# Nanobody mutations at a helical surface of a Klebsiella LysR-type protein

The nanobody covers a mostly helical surface of an HTH LysR-type domain-containing protein from Klebsiella pneumoniae, where aromatic and aliphatic side chains lie among polar ones. Every structure and effect described here is a model's prediction, and no binding was measured.

Target: MSPFSRFAHYFIAVARCGSLRRAAEQLHISASAINRQILQAEEAFGTPLFERLPEGLRMTTAGELLYDNLLRWQRSFARRGRNSMSCRG

Starting nanobody: QVQLQESGGGLVQSGGSLRLSCAASRNSVRINIMGWYRQAPGNQRELVASILGNRMTDYVDSVKGRFTISRDIAENTVYLQMNSLNPEDTAVYYCKGLVIRSTSAEDYWGKGTQVTVSS

In silico complex, binder last:
Amino acid sequence: MSPFSRFAHYFIAVARCGSLRRAAEQLHISASAINRQILQAEEAFGTPLFERLPEGLRMTTAGELLYDNLLRWQRSFARRGRNSMSCRG
Amino acid sequence: QVQLQESGGGLVQSGGSLRLSCAASRNSVRINIMGWYRQAPGNQRELVASILGNRMTDYVDSVKGRFTISRDIAENTVYLQMNSLNPEDTAVYYCKGLVIRSTSAEDYWGKGTQVTVSS
């Protein structure tokens, strides 16, 4: 999996799950690995992509804009299996 | 406003190489995601490669191993190194930049550069 596709996959999972822990469980990887990718992206963008809430993580406006664009980019490069599994359904 | 300008296109024989460049008009605007698209005559414009930051790259299968996208953040420039070119790579190549700010996102397109690969 390419670095861009890996980041997109991680970001989308966090956005859908609302939680680093749940995304890590879904992806079968460590929460620290996901967090590192998110923090690197936030540094590169110069703005937060998620905000911390008592109930978990929520995308900022910039995060929502990135999410929409990542879905478009992901569709352009490859077709993966069904995205039927998600934390929120 | 950001303006993108491609350069480095031209005519090359099959098996040859070209390096495309895309420079942004202003260094004060950070372009978050950059990509290269191409459009052959009679076809739709297709994504070829993308880069987020300076390391998160991806490629369409038809160019993997032959093309390399990279960028120089200090120069606000993105590159596409194209090796082992074949006639099917003939197209106008466009640079695209996505700028995401705290409350907005904007796409910017270059005007395109012609790449022609002769057999």
């Amino acid at each position: 999996m390419s670095p861009f596709s890996r980041f997109a996959h991680y970001f989308i999972a966090v956005a859908r799950c609302g939680s680093l822990r749940r995304a890590a469980e879904q992806l079968h990887i460590s929460a620290s690995a996901i967090n590192r990718q998110i923090l690197q992206a936030e540094e590169a963008f110069g703005t937060p992509l998620f905000e911390r809430l008592p109930e978990g993580l929520r995308m900022t406006t910039a995060g929502e804009l990135l999410y929409d664009n990542l879905l478009r980019w992901q569709r352009s490069f490859a077709r993966r299996g069904r995205n039927s599994m998600s934390c929120r359904g | 406003q950001v303006q993108l300008q491609e350069s480095g296109g031209g005519l090359v024989q099959s098996g040859g190489s070209l390096r495309l460049s895309c420079a942004a008009s202003r260094n004060s605007v950070r372009i978050n995601i950059m990509g290269w698209y191409r459009q052959a005559p009679g076809n739709q414009r297709e994504l070829v490669a993308s880069i987020l930051g300076n390391r998160m790259t991806d490629y369409v299968d038809s160019v993997k191993g032959r093309f390399t996208i990279s960028r120089d953040i200090a120069e606000n420039t993105v590159y596409l190194q194209m090796n082992s070119l074949n006639p099917e790579d003939t197209a106008v190549y466009y640079c695209k930049g996505l700028v995401i700010r705290s409350t907005s996102a904007e796409d910017y397109w270059g005007k395109g550069t012609q790449v022609t690969v002769s057999s």

Numbering runs sequentially along each chain, without an antibody scheme. All mutations are in the binder. Each design is made from and compared with the reference, the best design so far, which is initially the starting nanobody.

## Design 1: L98N

L98, in CDR3, rests against target N69. With asparagine here, predicted affinity falls. The model cannot place the binder with confidence, and a plausible inference is that this position needs a nonpolar side chain.

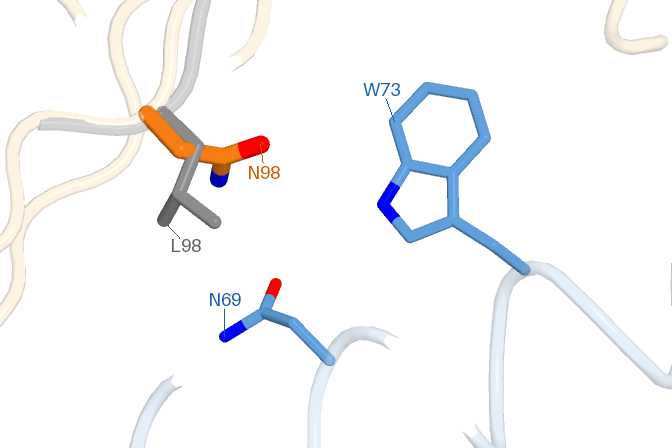
L98N near target N69 and W73, with the old side chain gray, the new one orange and target residues blue. These views use one predicted model apiece and draw its polar contacts as dashes; the description keeps to bonds found in a majority of the models.

## Design 2: D58S and A105L

D58, in CDR2, hydrogen-bonds to target S2 and S5 and lies against F4 and F77, while A105, in CDR3, contacts target L65. The double mutant ranks lower and has no reliable pose. Lost hydrogen bonds or crowding at L65 could be responsible, but the two cannot be separated.

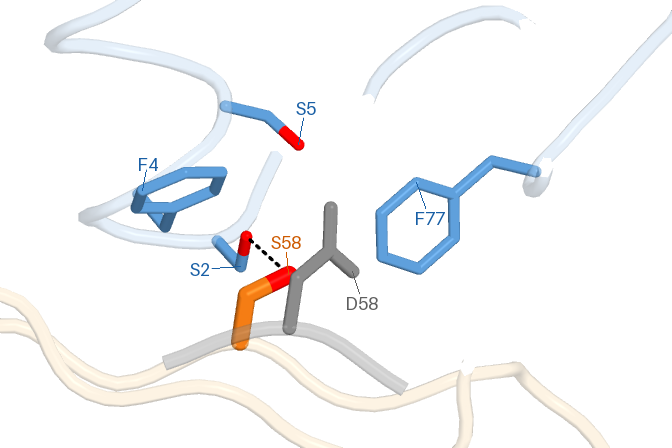
D58S with target S2, F4, S5 and F77.

## Design 3: T57M and S104V

The backbone of T57, in CDR2, hydrogen-bonds to target S2 and the F4 backbone. S104, in CDR3, grazes target L65. The ranking is essentially unchanged. M57 keeps the F4 bond but not the S2 bond, V104 remains peripheral, and binder R30 gains contact with target F45. Backbone pairing probably tolerates different side chains.

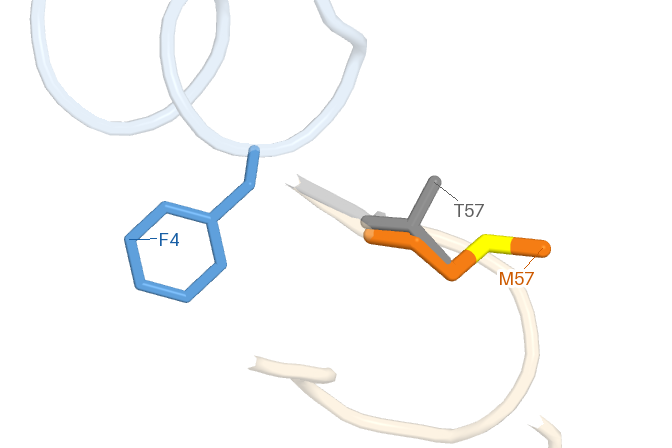
T57M beside target F4.

## Design 4: S104P

Proline replaces S104, which has only its faint contact with target L65. This design is predicted to bind worse, and its placement is uncertain. Since valine was tolerated, proline's backbone constraint may be distorting CDR3.

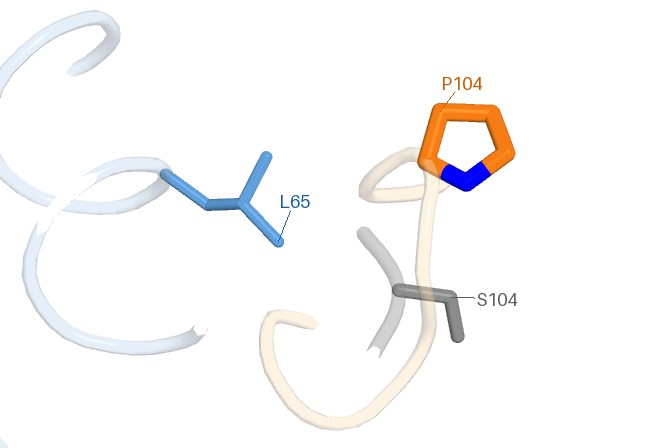
S104P near target L65, with the variant laid onto the earlier design's pose.

## Design 5: R30M

R30, in CDR1, hydrogen-bonds to the backbone of target A44. Methionine leaves predicted affinity about level. M30 only brushes A44, and binder V60 picks up target F77. The arginine's hydrogen bond thus appears dispensable.

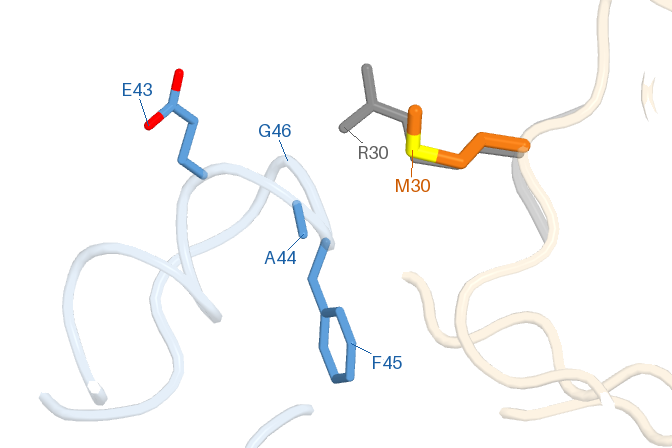
R30M with target E43, A44, F45 and G46.

## Design 6: S50N

S50, in CDR2, lies against target W73. On changing it to asparagine, predicted affinity rises, and S50N is carried forward in a new reference. N50 reaches target F4 as well as W73. Binder I33 also gains F4, while binder L47 loses W73. The slightly longer side chain probably fills the space between the aromatic rings better.

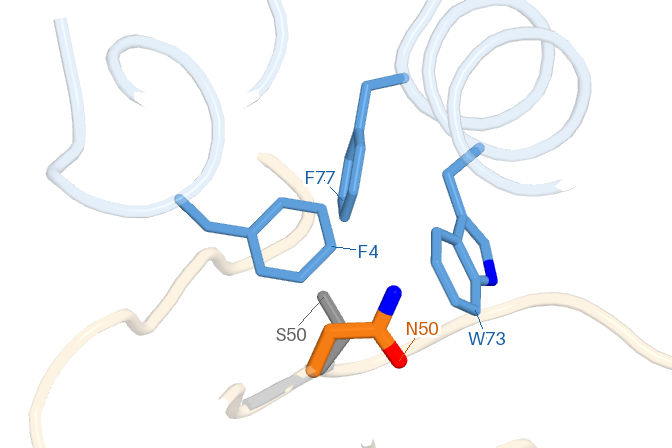
S50N among target F4, W73 and F77.

## Design 7: T103S

T103, in CDR3, skims target T61 and L65. The serine variant ranks alongside the reference. It makes the same marginal contacts, suggesting that the threonine methyl group adds little.

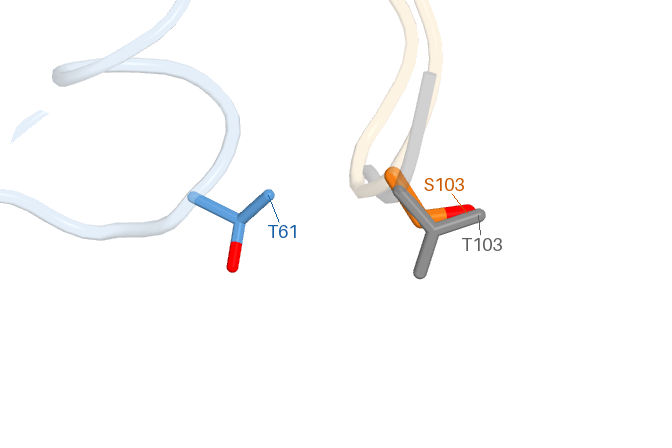
T103S near target T61.

## Design 8: N54D and D58G

N54, in CDR2, has no persistent target contact, whereas D58 bonds to target S2 and S5 and lies against F4 and F77. The pair is predicted to bind better, and both mutations join S50N in the reference.

D54 still makes no steady contact, and G58 only grazes S2 and F4, so no new contact explains the gain. Removing a carboxylate from beside aromatic rings may help, although neither mutation is isolated. The aspartate's hydrogen bonds are evidently not essential, which shifts suspicion in design 2 toward A105L.

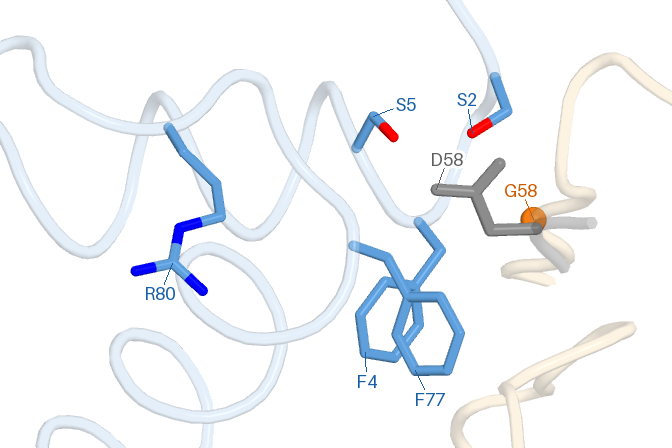
D58G with target S2, F4, S5, F77 and R80.

## Design 9: T103S and D107Y

In CDR3, T103 lightly touches target T61 and L65, and D107 has no lasting contact. Predicted affinity holds steady. S103 remains marginal, while Y107 lies against target N69 and hydrogen-bonds to it. An added contact does not necessarily improve a design.

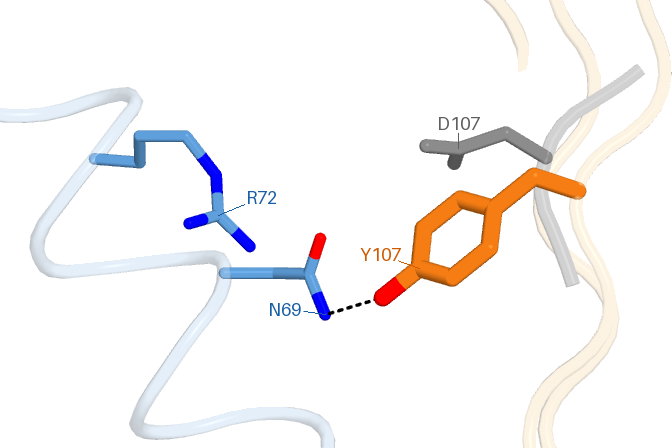
D107Y with target N69 and R72.

## Design 10: R30Y and L52I

R30 bonds to the target A44 backbone and leans on F45. L52, in CDR2, nestles among target F4, F7, A41 and F45. The design ranks far lower, with no dependable pose. Isoleucine branches closer to the backbone and may fit this hydrophobic cluster poorly. Position 30 accepted methionine, but a bulky tyrosine could still contribute to the loss.

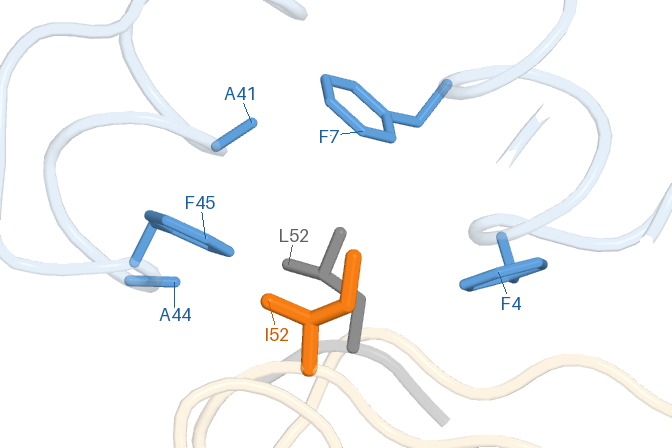
L52I among target F4, F7, A41, A44 and F45.

## Design 11: N50F and T57V

In the current reference, N50 contacts target F4, and T57 pairs with the backbone of that residue. Predicted affinity falls sharply, and the model finds no convincing arrangement. Phenylalanine may be too large for position 50, though this pair alone cannot assign the cause.

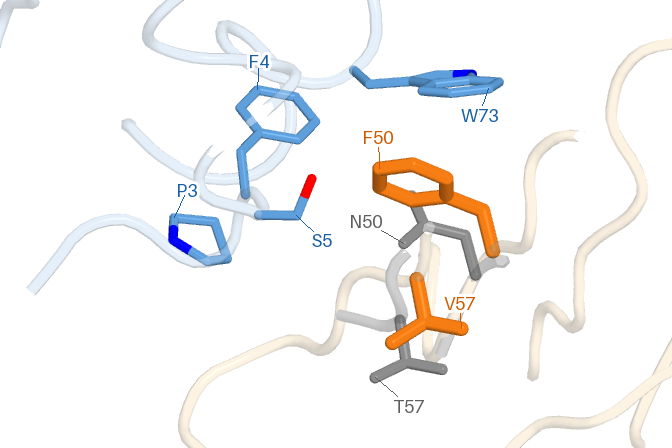
N50F and T57V with target P3, F4, S5 and W73.

## Design 12: N32G

N32, in CDR1, sits against target F45. The glycine variant is predicted to bind far better and becomes the reference, retaining S50N, N54D and D58G.

G32 itself only skims target A44 and F45. Elsewhere, binder L98 gains F45, M56 gains Q37, and R30 gains G46 while losing its bond to A44. Removing the side chain, or freeing the backbone, probably lets the binder settle more snugly around F45.

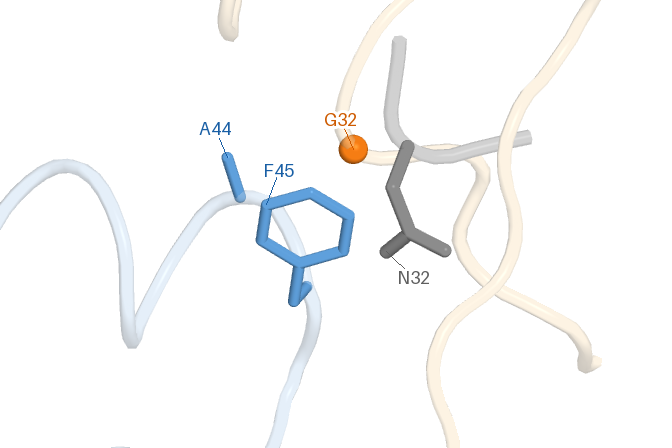
N32G beside target A44 and F45.

## Design 13: G58Y

G58 makes only glancing contact with target S2 and F4. With tyrosine, the ranking hardly moves. Y58 packs against target F4, W73 and F77, but binder I33 loses W73, Y37 loses its hydrogen bond to W73, and V60 loses F77. Gains and losses seem to cancel, and small size is apparently not required here.

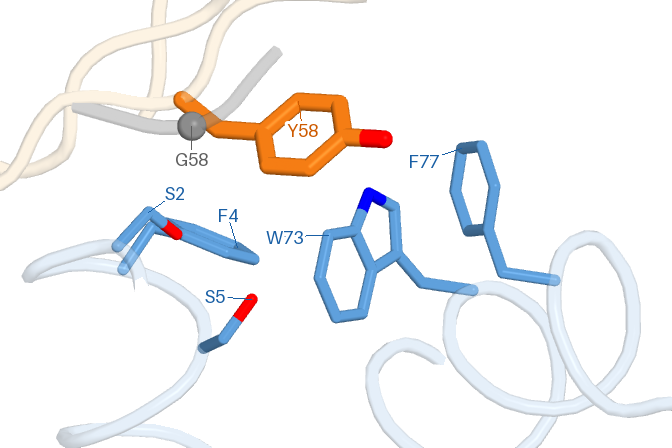
G58Y with target S2, F4, S5, W73 and F77.

## Design 14: Y59H

Y59, in CDR2, just reaches target F77. Histidine is predicted to bind about as well. Its contact is equally faint, consistent with a peripheral position.

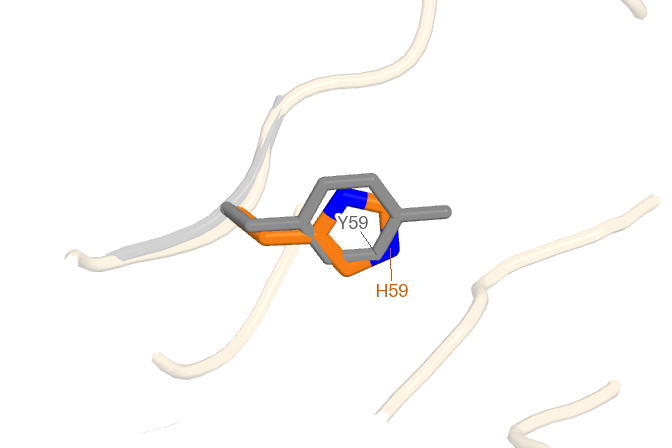
Y59H, with no target residue close enough to be drawn.

## Design 15: T57V

T57 pairs with the target F4 backbone. Valine, now introduced alone, gives a similar rank. It keeps the pairing and adds contact with target P3. This tolerance points to N50F as the likelier problem in design 11, although the reference has since changed.

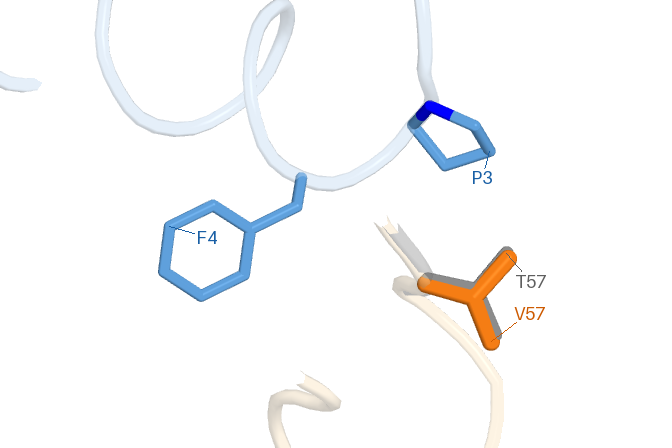
T57V with target P3 and F4.

## Design 16: L52V and T103G

L52 now contacts target F4, F7 and A41, while T103 grazes T61 and L65. Together, the mutations rank lower. V52 keeps F4 and F7 but no longer reaches A41, binder M56 loses target Q40, and G103 stays marginal. Poorer filling at position 52 is the likelier cause, though added flexibility from glycine is not excluded.

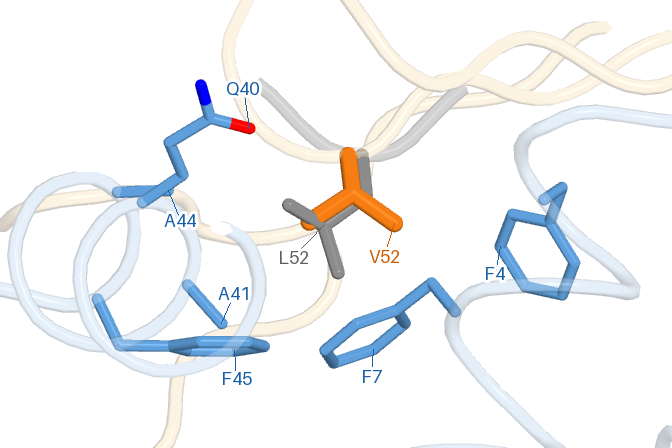
L52V with target F4, F7, Q40, A41, A44 and F45.

## Design 17: N50V and M56S

N50 touches target F4, and M56, in CDR2, stretches across target P3, F7, Q37 and Q40. This design is predicted to bind much worse and cannot be positioned reliably. Serine is probably too short and polar to replace methionine, and branched valine may also fit poorly at position 50. Their shares of the loss are unresolved.

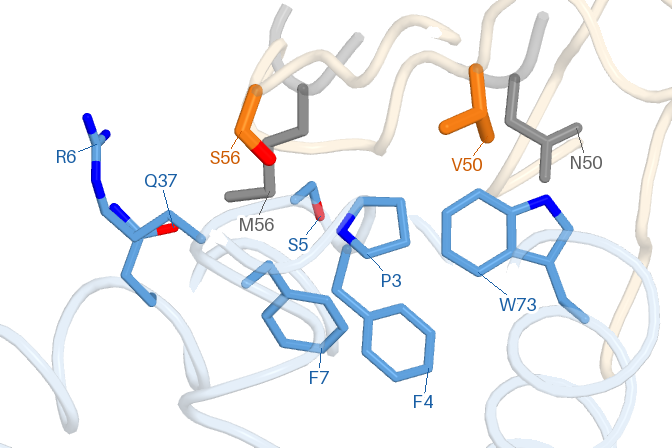
M56S and N50V with target P3, F4, F7, Q37 and W73.

## The final design and what the target favors

Design 12 is the best overall. It carries N32G, S50N, N54D and D58G, ranks far higher than the starting nanobody, and has a confidently predicted interface.

Final nanobody: QVQLQESGGGLVQSGGSLRLSCAASRNSVRIGIMGWYRQAPGNQRELVANILGDRMTGYVDSVKGRFTISRDIAENTVYLQMNSLNPEDTAVYYCKGLVIRSTSAEDYWGKGTQVTVSS

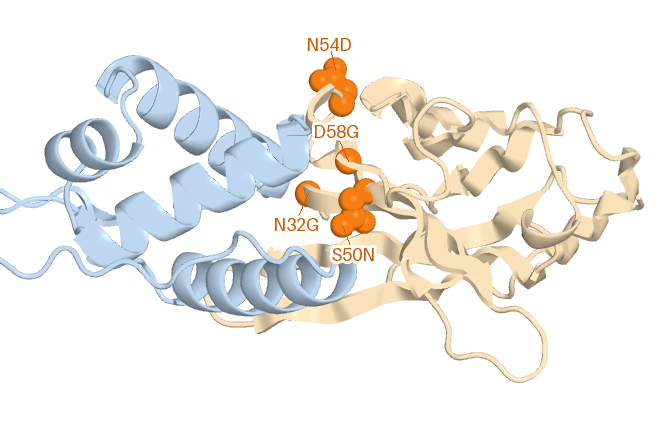
The whole final complex, with the target pale blue, the binder pale orange and side chains that differ from the start as orange spheres.

The predictions favor nonpolar coverage of target F4, F7, F45, W73 and F77. Binder I33 spans F4, F45 and W73, while L52 and the long, flexible M56 cover F7 and its surroundings. In CDR3, L98 lies against F45, N69 and W73, I100 against F45, A62, L65 and L66, and the small A105 against L65. Framework L47 and V60 cover F77. Polar contacts include the Y37 hydrogen bond to target W73, an R30 salt bridge with target E43, and the pairing of position 57 with the F4 backbone.

Around this core, the model prefers glycine at binder position 32 and asparagine at 50. At 58, glycine and tyrosine do about equally well. Positions 30, 57, 59, 103 and 107 accept some substitutions without predicted gain.

The clearest things to avoid are asparagine at 98 and proline at 104. Paired mutations argue, less firmly, against isoleucine or valine at 52, phenylalanine or valine at 50, serine at 56, leucine at 105 and tyrosine at 30. Overall, the predictions favor a close fit around the target's aromatic residues over extra contacts at the edge.